Designing a minibinder against a YncE family protein

The target was a YncE family protein from Cytophagales. Its binding site consisted mostly of loops, with aromatic side chains set among charged and polar groups.

Target sequence: MKKLKFPSLFLTGLCLSGSLLFSSCEKEPKSTPAPVAPTPPGAKGPYEHGVFVINEGNTLGAISYYNPSSKVVRKDIFQDENNRPVGQFLQSMAVHNEKAYLVAGGSKKLEIVDANTFKSIGVISGLEIPRYFITSGNKGYLTDYVTYSGNGQVNIIDLNTNTITKTITVGKLPELMAIVENKLYITNSADNFISVINLTTETAEAPITIGQGPSSLVVDANKKLWVLCGSSYGTDPGSLAQVDPVTGAVERNFPILARSASPQDLAINGQKNRLYFTLDNKIYSMGISDAALPATPLVDRGTKGFYGLGVDPQENIIYGAYAPDFSSEGKVIRYNPGGAAIDSFNVSVGPNGFVFK

Starting binder sequence: MLEEMFESLKKEIEEFKKEMDEDGFYFMDIMAKRISKKIQQYEGIAKDEAKDEEELKKGMEKAEELREKLREIVKETIEKIKKEE

Computed backbone of the complex, before any changes:
């Protein structure tokens, strides 16, 4: 930050060659963060509303903030507000009751901040390979692989004390979760089943058999689960399934071509009637009543793909995260519901997901 | 340039295997995910650019070759972890 400058007297070298030197080396201002807009009267902090972008990092992660109204972008709000990095390989973020829970998998911790100011208010340390976090009432549920070679677990966390009160074994490499009618459904990405936990008794129930490698799931307007299958490493054949969580029945199954790459990044719109996912470097969209998978993509960026996907529930704006590599700043592209690009903005390294507040 | 992407992916997968063999399994999930996304990109481009059924088949076979290599490295790493436990 405090640093300087430089001139360049090049060095010259190059100047070397005859025509030079129009240097486009005017004195360049240092890159600075966008100005923080003043907190409006009555607001709870600068981040009360907007979009949080989870940057996985390489290795240090970051949360970027985007305000759709002002177009202001801040690339690392945790660092800005706490003067320290959030941790290594930031996996996910969840917001509940004015707090944000940041899963830094590489640092084996769950950082807890005020969701409006992003000031740190706690940390849960000593985790193994934590993945995703979801909440219900005063409880949090955190998936943790524990190991790559065996069953993982869900940690049940008391949100008033920030302590783990119970641990429940699930399948291998557990990832995302959904809650329907006071039951928790967990994708085990190295198995062919979804774990089910009764949230009233805090006990495991019979799992739901599904395709190999369930990794993403959402709940639709009819309270059905939609599950993407294909391992989180994308090495198994993909499918999309609709599951009745009450009966455990797979009601509809849509294979995504044998030998195709696995679909990723399942998201749903605000009305919970339209699904989005990435496949083959493209974004696809499907209504929950459609009889077949979409034949053509909604968004195709040619040689540039997506590392993450989100849908803003208020305006149904589609957010695609693009990671050109894992040393350069990533980019977010926004699309209207029909797939037309609106604008884009730069974030940090390896954007993998979104939280809308 | 599909051929350049394919050769780059082969090299990246070889580096992944070297990392897993030398340093064990630290961050296996992240490295495998990143390679998997790049294989998906390769396959999508191969599908889009194929001029006939023969080119399409070759592109799909090359993508599958890369996925098989990735799958094998992950499997070998998991077996190594089990032995060290």
């Amino acid at each position: 930050m405090k640093k300087l400058k430089f001139p360049s007297l090049f060095l010259t070298g190059l100047c070397l060659s005859g025509s030079l030197l129009f240097s486009s080396c005017e004195k360049e201002p240092k890159s600075t963060p966008a100005p923080v807009a003043p907190t409006p009267p009555g607001a709870k902090g600068p981040y009360e509303h907007g979009v949080f972008v989870i940057n996985e990092g390489n290795t240090l992660g970051a949360i970027s903030y985007y305000n759709p109204s002002s177009k202001v972008v801040r690339k690392d709000i945790f660092q800005d507000e706490n003067n320290r990095p959030v941790g290594q390989f930031l996996q996910s973020m969840a917001v509940h009751n004015e707090k944000a829970y940041l899963v830094a998998g590489g640092s084996k911790k769950l950082e807890i901040v005020d969701a409006n100011t992003f000031k740190s208010i706690g940390v849960i340390s000593g985790l193994e390979i934590p993945r995703y976090f979801i909440t219900s009432g005063n409880k949090g549920y955190l998936t943790d692989y524990v190991t790559y070679s065996g069953n993982g677990q869900v940690n049940i966390i008391d949100l008033n004390t920030n302590t783990i009160t119970k641990t429940i074994t699930v399948g291998k490499l557990p990832e995302l979760m959904a809650i329907v009618e006071n039951k928790l459904y967990i994708t085990n990405s190295a198995d062919n089943f979804i774990s089910v936990i009764n949230l009233t008794t805090e006990t495991a129930e019979a799992p739901i058999t599904i395709g190999q490698g369930p990794s993403s799931l959402v709940v639709d307007a009819n309270k059905k689960l939609w599950v993407l299958c294909g391992s989180s490493y994308g090495t198994d054949p993909g499918s999309l399934a609709q599951v009745d969580p009450v009966t455990g029945a797979v009601e509809r199954n849509f294979p995504i071509l044998a030998r195709s790459a696995s679909p990723q990044d399942l998201a749903i719109n605000g009305q919970k009637n339209r699904l989005y996912f990435t496949l083959d470097n493209k974004i696809y969209s499907m209504g929950i009543s459609d009889a077949a998978l979409p034949a053509t993509p909604l968004v195709d960026r040619g040689t540039k793909g997506f590392y993450g996907l989100g849908v803003d529930p208020q305006e149904n704006i589609i957010y695609g995260a693009y990671a050109p590599d894992f040393s350069s700043e990533g980019k977010v592209i926004r699309y209207n519901p029909g797939g037309a690009a609106i604008d884009s903005f730069n974030v940090s390294v390896g954007p993998n997901g979104f939280v809308f507040k | 340039m599909l051929e350049e992407m394919f050769e780059s992916l082969k090299k990246e997968i070889e580096e992944f295997k070297k990392e897993m063999d030398e340093d064990g399994f630290y961050f296996m999930d992240i490295m495998a995910k990143r390679i998997s996304k790049k294989i998906q990109q390769y396959e999508g481009i191969a599908k889009d650019e194929a001029k006939d059924e023969e080119e399409l088949k070759k592109g799909m076979e090359k993508a599958e070759e890369l996925r098989e290599k990735l799958r094998e490295i992950v499997k070998e790493t998991i077996e190594k972890i089990k032995k060290e436990e």

The helical, 85-residue binder met this site mainly through its second and third helices. All structures and binding effects described here were computed, not measured. Each variant was made from, and compared with, the best design so far. Replacement positions always refer to the binder.

1. The first variant changed E to K at position 43, L to F at 70 and I to V at 81. Binder E43 had lain near the like-charged target D280, L70 against target T235, and I81 against target Y148 and S149. A large predicted loss followed, and the variant was dropped. No reliable complex was modelled, so any benefit from relieving the charge repulsion could not be assessed.

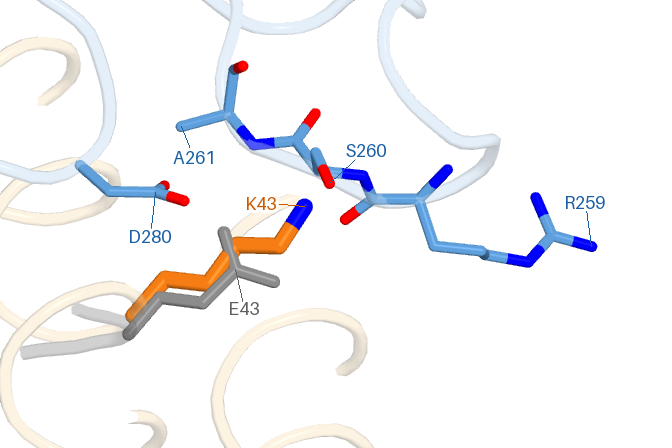
E to K at 43, overlaid on the earlier pose, with the old side chain gray, the new orange, and target R259, S260, A261 and D280 blue. These views use one predicted model apiece and draw its polar contacts as dashes; the text goes by what most predictions agree on, which may be fewer bonds.

2. Next came D to P at position 29, Q to N at 40 and R to H at 67. Binder D29 had formed a salt bridge with target R131 amid tyrosines, Q40 had touched target A261, and R67 had hydrogen-bonded to the target R259 backbone. The predicted loss was large, with no dependable placement. Proline lacks both the charge and the backbone NH of aspartate, which may have contributed.

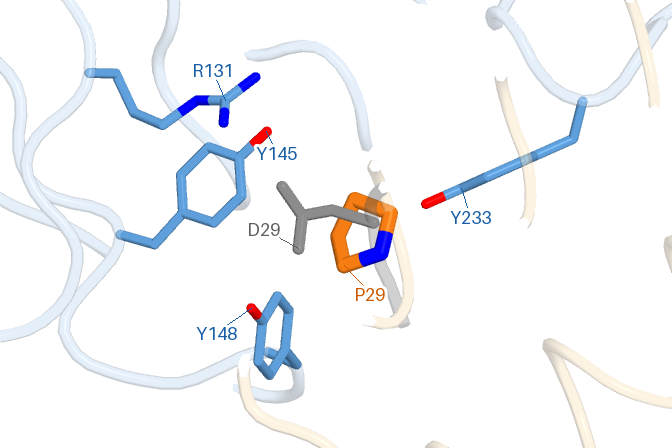
D to P at 29, with target R131, Y145, Y148 and Y233.

3. This variant combined D to R at position 29, Q to R at 41 and E to Q at 64. Binder D29 had paired with target R131, Q41 had contacted target N281 and T303, and E64 had grazed target R259. It gave a large predicted loss and an uncertain complex. An arginine facing target R131 would plausibly turn attraction into repulsion.

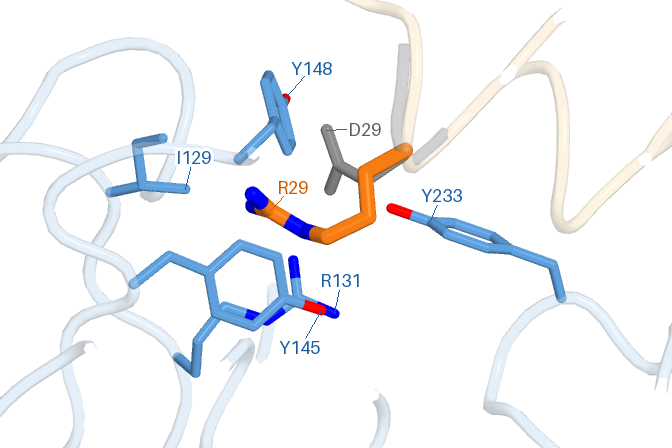
D to R at 29, overlaid on the earlier pose near target R131, Y145 and Y148.

4. The replacements were I to L at position 30, R to K at 67 and L to F at 70, where the old residues had contacted target F89, R259 and T235, respectively. Despite the conservative chemistry, the predicted loss was large. No trustworthy structure was available to explain it.

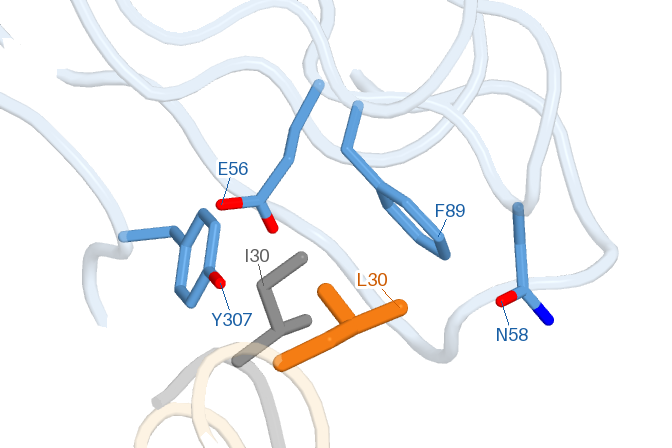
I to L at 30, overlaid on the earlier pose near target E56, N58, F89 and Y307.

5. The binder's far end received I to E at position 78, I to T at 81 and E to Y at 85. The isoleucines had covered the target's Y148–S149 loop segment, while binder E85 had hydrogen-bonded to target T147 and S149. A large predicted loss resulted, and the binder could not be placed reliably. Polar side chains may have been poor substitutes for the isoleucines.

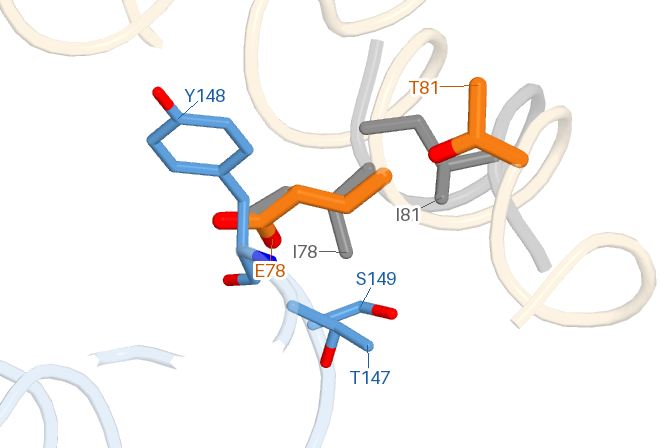
I to E at 78 and I to T at 81, with target T147, Y148 and S149.

6. Another variant changed R to N at position 71, I to Y at 81 and E to L at 85. Binder R71 had hydrogen-bonded to the target T235 backbone, and the others had met target T147–S149. The prediction was a large loss, with the arrangement unresolved. Leucine's inability to make glutamate's side-chain hydrogen bonds was one possible cause.

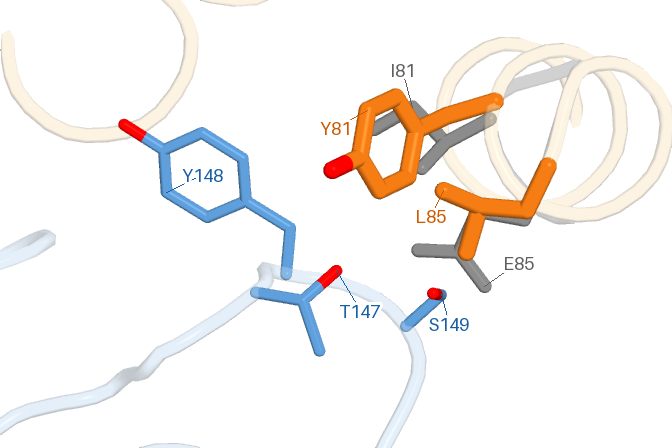
I to Y at 81 and E to L at 85, overlaid on the earlier pose beside target T147, Y148 and S149.

7. Here K to G at position 37 accompanied I to F at 78 and K to L at 82. Binder K37 had formed a salt bridge with target D265 and contacted target F306 and Y307; the others had rested on target S149. The predicted loss was large, and no credible complex emerged. Glycine may have both removed contacts and loosened the second helix.

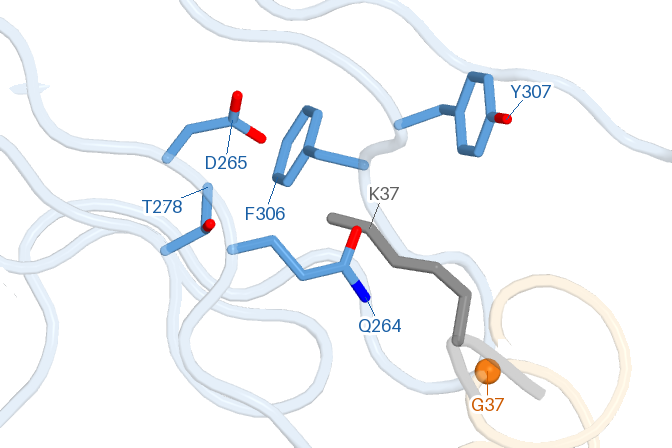
K to G at 37, with target Q264, D265, F306 and Y307.

8. The next replacements were E to V at position 43, K to Y at 47 and M to F at 60. Binder E43 had sat near target D280, the salt-bridge partner of binder K47, while M60 had brushed target R259. The outcome was a predicted loss. Binder Y47 found no lasting contact, and V43 and F60 only skimmed the surface. Losing the salt bridge may have outweighed a new hydrogen bond from binder R67 to the target S260 backbone.

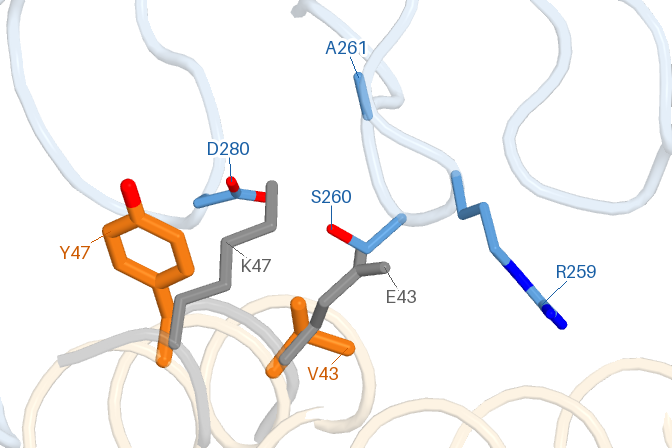
E to V at 43 and K to Y at 47, with target R259, S260 and D280.

9. The second helix received K to W at position 33, K to R at 37 and E to F at 43. Both lysines had lain against target Y307, and the glutamate near target D280. A loss was predicted. Binder W33 additionally reached target S232 and Q264, R37 preserved the lysine's interactions, and F43 met target S260 and D280. Binder R34 lost its contact with target Y307, but otherwise the contacts offered little explanation.

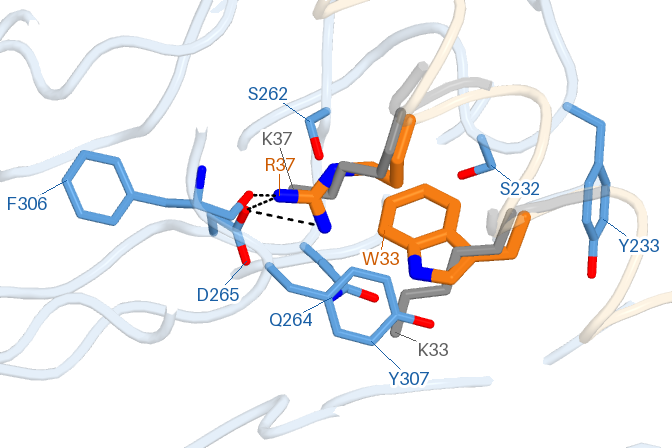
K to R at 37 and K to W at 33, with target S232, Q264, D265, F306 and Y307.

10. This variant changed D to Q at position 29, S to E at 36 and K to E at 47. Binder D29 and K47 had paired with target R131 and D280, and S36 had hydrogen-bonded to the target Y233 backbone. The predicted loss was large, leaving the starting design still the best so far. Placement was uncertain, but disrupted charge pairing was a plausible cause.

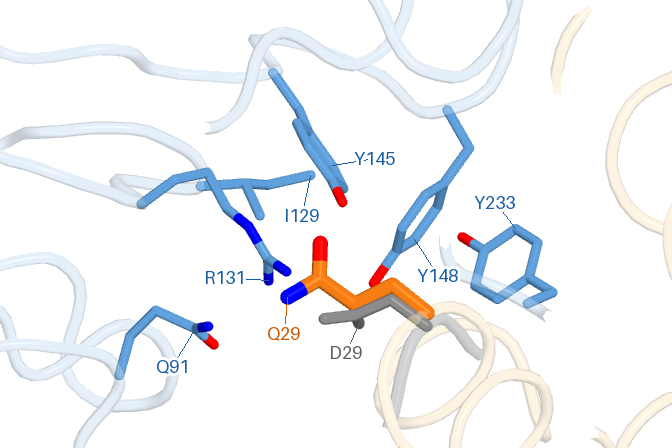
D to Q at 29, overlaid on the earlier pose near target R131, Y145 and Y148.

11. R to H at position 34 was combined with E to V at 43 and I to V at 78. Binder R34 had made a salt bridge to target E56 and hydrogen bonds to target G57 and N58; the others had neighbored target D280 and S149. The variant suffered a large predicted loss, without a reliable complex. Histidine, shorter and mostly neutral, probably could not sustain arginine's network.

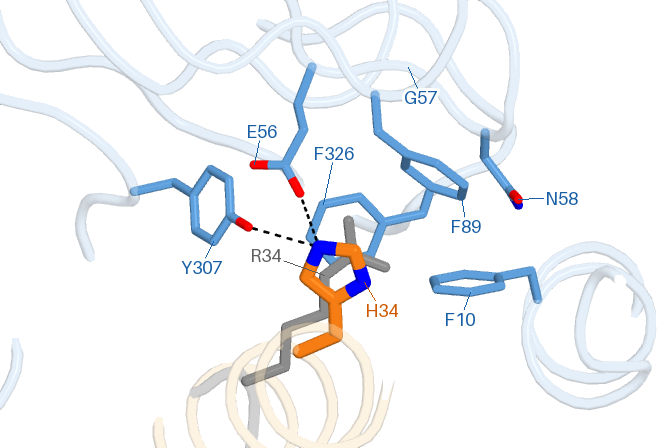
R to H at 34, with target E56, G57, N58, Y307 and F326.

12. Next came F to Y at position 25, Q to T at 41 and K to A at 82. Binder F25 had grazed target Y148, Q41 had contacted target N281 and T303, and K82 had rested on target S149. The result was a predicted gain, and all three replacements were carried forward. Binder T41 now met target K304, while Y25 and A82 made only glancing contacts. Target Y148 gained backbone hydrogen bonds from binder Y26 and D29 and packing from I78, so the benefit may have been indirect.

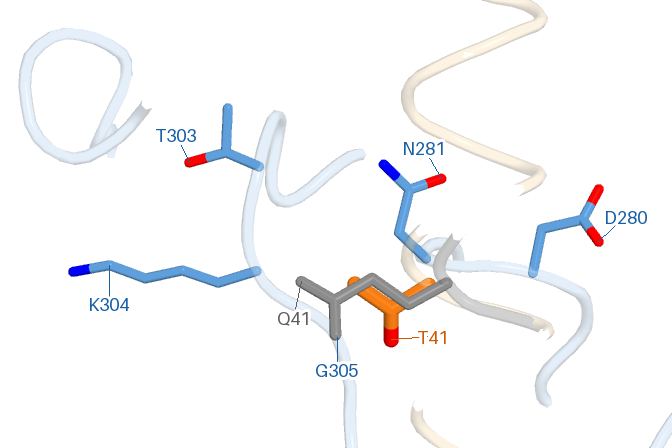
Q to T at 41, with target N281, T303 and K304.

13. The following variant changed G to A at position 44, D to E at 48 and I to V at 78. Binder G44 had skimmed target D280–K282, D48 had paired with target K282 near the like-charged D300, and I78 had touched target Y148 and S149. A predicted gain made this the best design so far. Binder A44 and E48 settled against target T303, V78 kept isoleucine's partners, and Y26 gained hydrogen bonds to the backbones of target G105 and E128. These contacts, and the greater helix preference of alanine and glutamate, may have outweighed the loss of the salt bridge and some packing elsewhere.

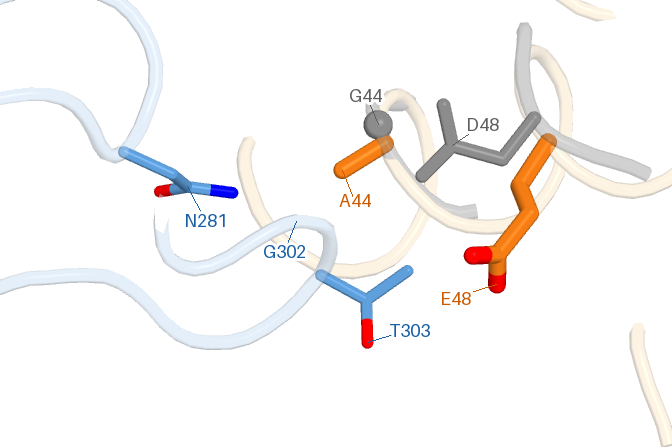
D to E at 48 and G to A at 44, with the old binder overlaid on the new pose near target N281, G302 and T303.

14. The replacements were A to Q at position 32, E to L at 43 and I to L at 45. Binder A32 had touched target Y233, E43 had hydrogen-bonded to target S260, and I45 had met target T303. Predicted binding was essentially unchanged, and the variant was not kept. Binder Q32 and L45 retained those partners, whereas L43 only brushed target S260. Contacts gained and lost elsewhere may have balanced out.

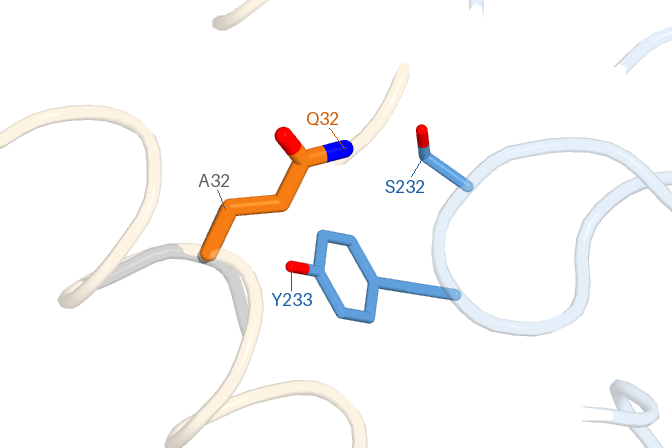
A to Q at 32, with target S232 and Y233.

15. F to G at position 27 accompanied R to N at 67 and E to Q at 84. Binder F27 had nestled among target L4, F6, P7, F10, F89 and G106, R67 had hydrogen-bonded to the target S260 backbone, and E84 had paired with target K2. This brought a predicted loss. Those contacts disappeared, although the binder G27 backbone hydrogen-bonded to target Y148. Removing the ring from a hydrophobic cluster was a likely contributor.

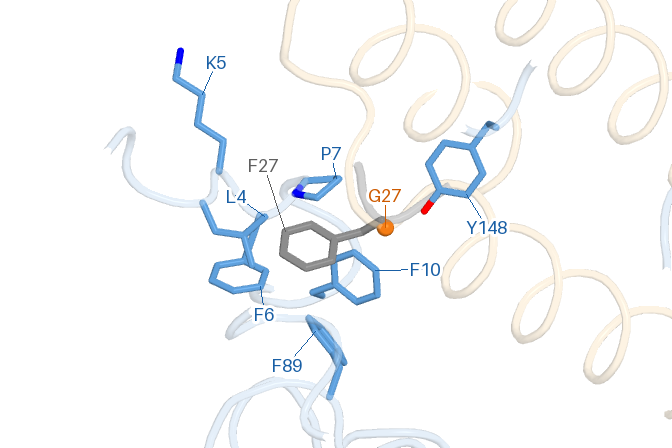
F to G at 27, with target L4, F6, P7, F10, F89 and Y148.

16. This variant changed Y to W at position 25, A to M at 32 and K to V at 37. Binder Y25 had hydrogen-bonded to target K2, A32 had touched target Y233, and K37 had hydrogen-bonded to target Q264 and F306 while lying against Y307. Neither a clear gain nor a clear loss was predicted, so it was set aside. Binder W25 met target Y148, M32 met target Y233, and V37 met target Y307 and F326. Nonpolar packing may have compensated for lost hydrogen bonds.

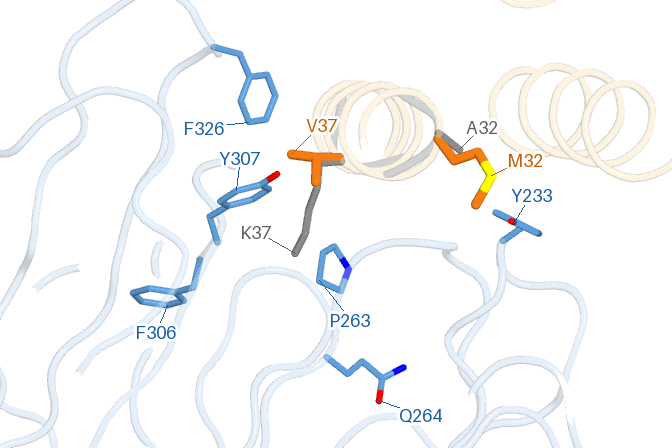
K to V at 37 and A to M at 32, with target Y233, Q264, Y307 and F326.

The best design overall was variant 13, which differed from the start by binder Y25, T41, A44, E48, V78 and A82. Its interface was modelled with confidence.

Final binder sequence: MLEEMFESLKKEIEEFKKEMDEDGYYFMDIMAKRISKKIQTYEAIAKEEAKDEEELKKGMEKAEELREKLREIVKETVEKIAKEE

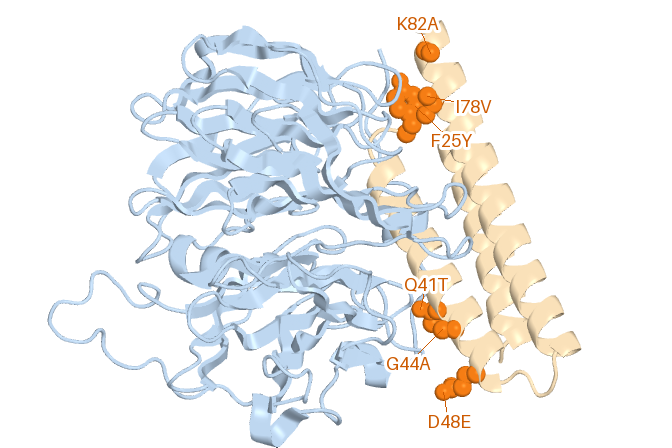
The final complex, with the target pale blue, the binder pale orange and side chains that differ from the start as orange spheres.

The predictions favored a binder with aspartate at 29 facing target R131 and arginine at 34 reaching target E56–N58. Beside these, they favored binder Y26 for hydrogen bonds to the target backbone, and hydrophobic F27, I30 and M31 against the patch around target F10 and F89. Along target T147–S149, the preferred binder residues were aliphatic at 78 and 81, with a hydrogen-bonding glutamate at 85. Binder A44 and E48 appeared to suit the surface at target T303.

Binder position 32 tolerated longer side chains, and 37 accepted valine in the final background. The predictions argued against replacing binder D29 or R34, putting glycine at 27 or 37, placing phenylalanine at 70, or making 78 and 81 polar. Because every variant combined several replacements, each of these preferences remained an inference.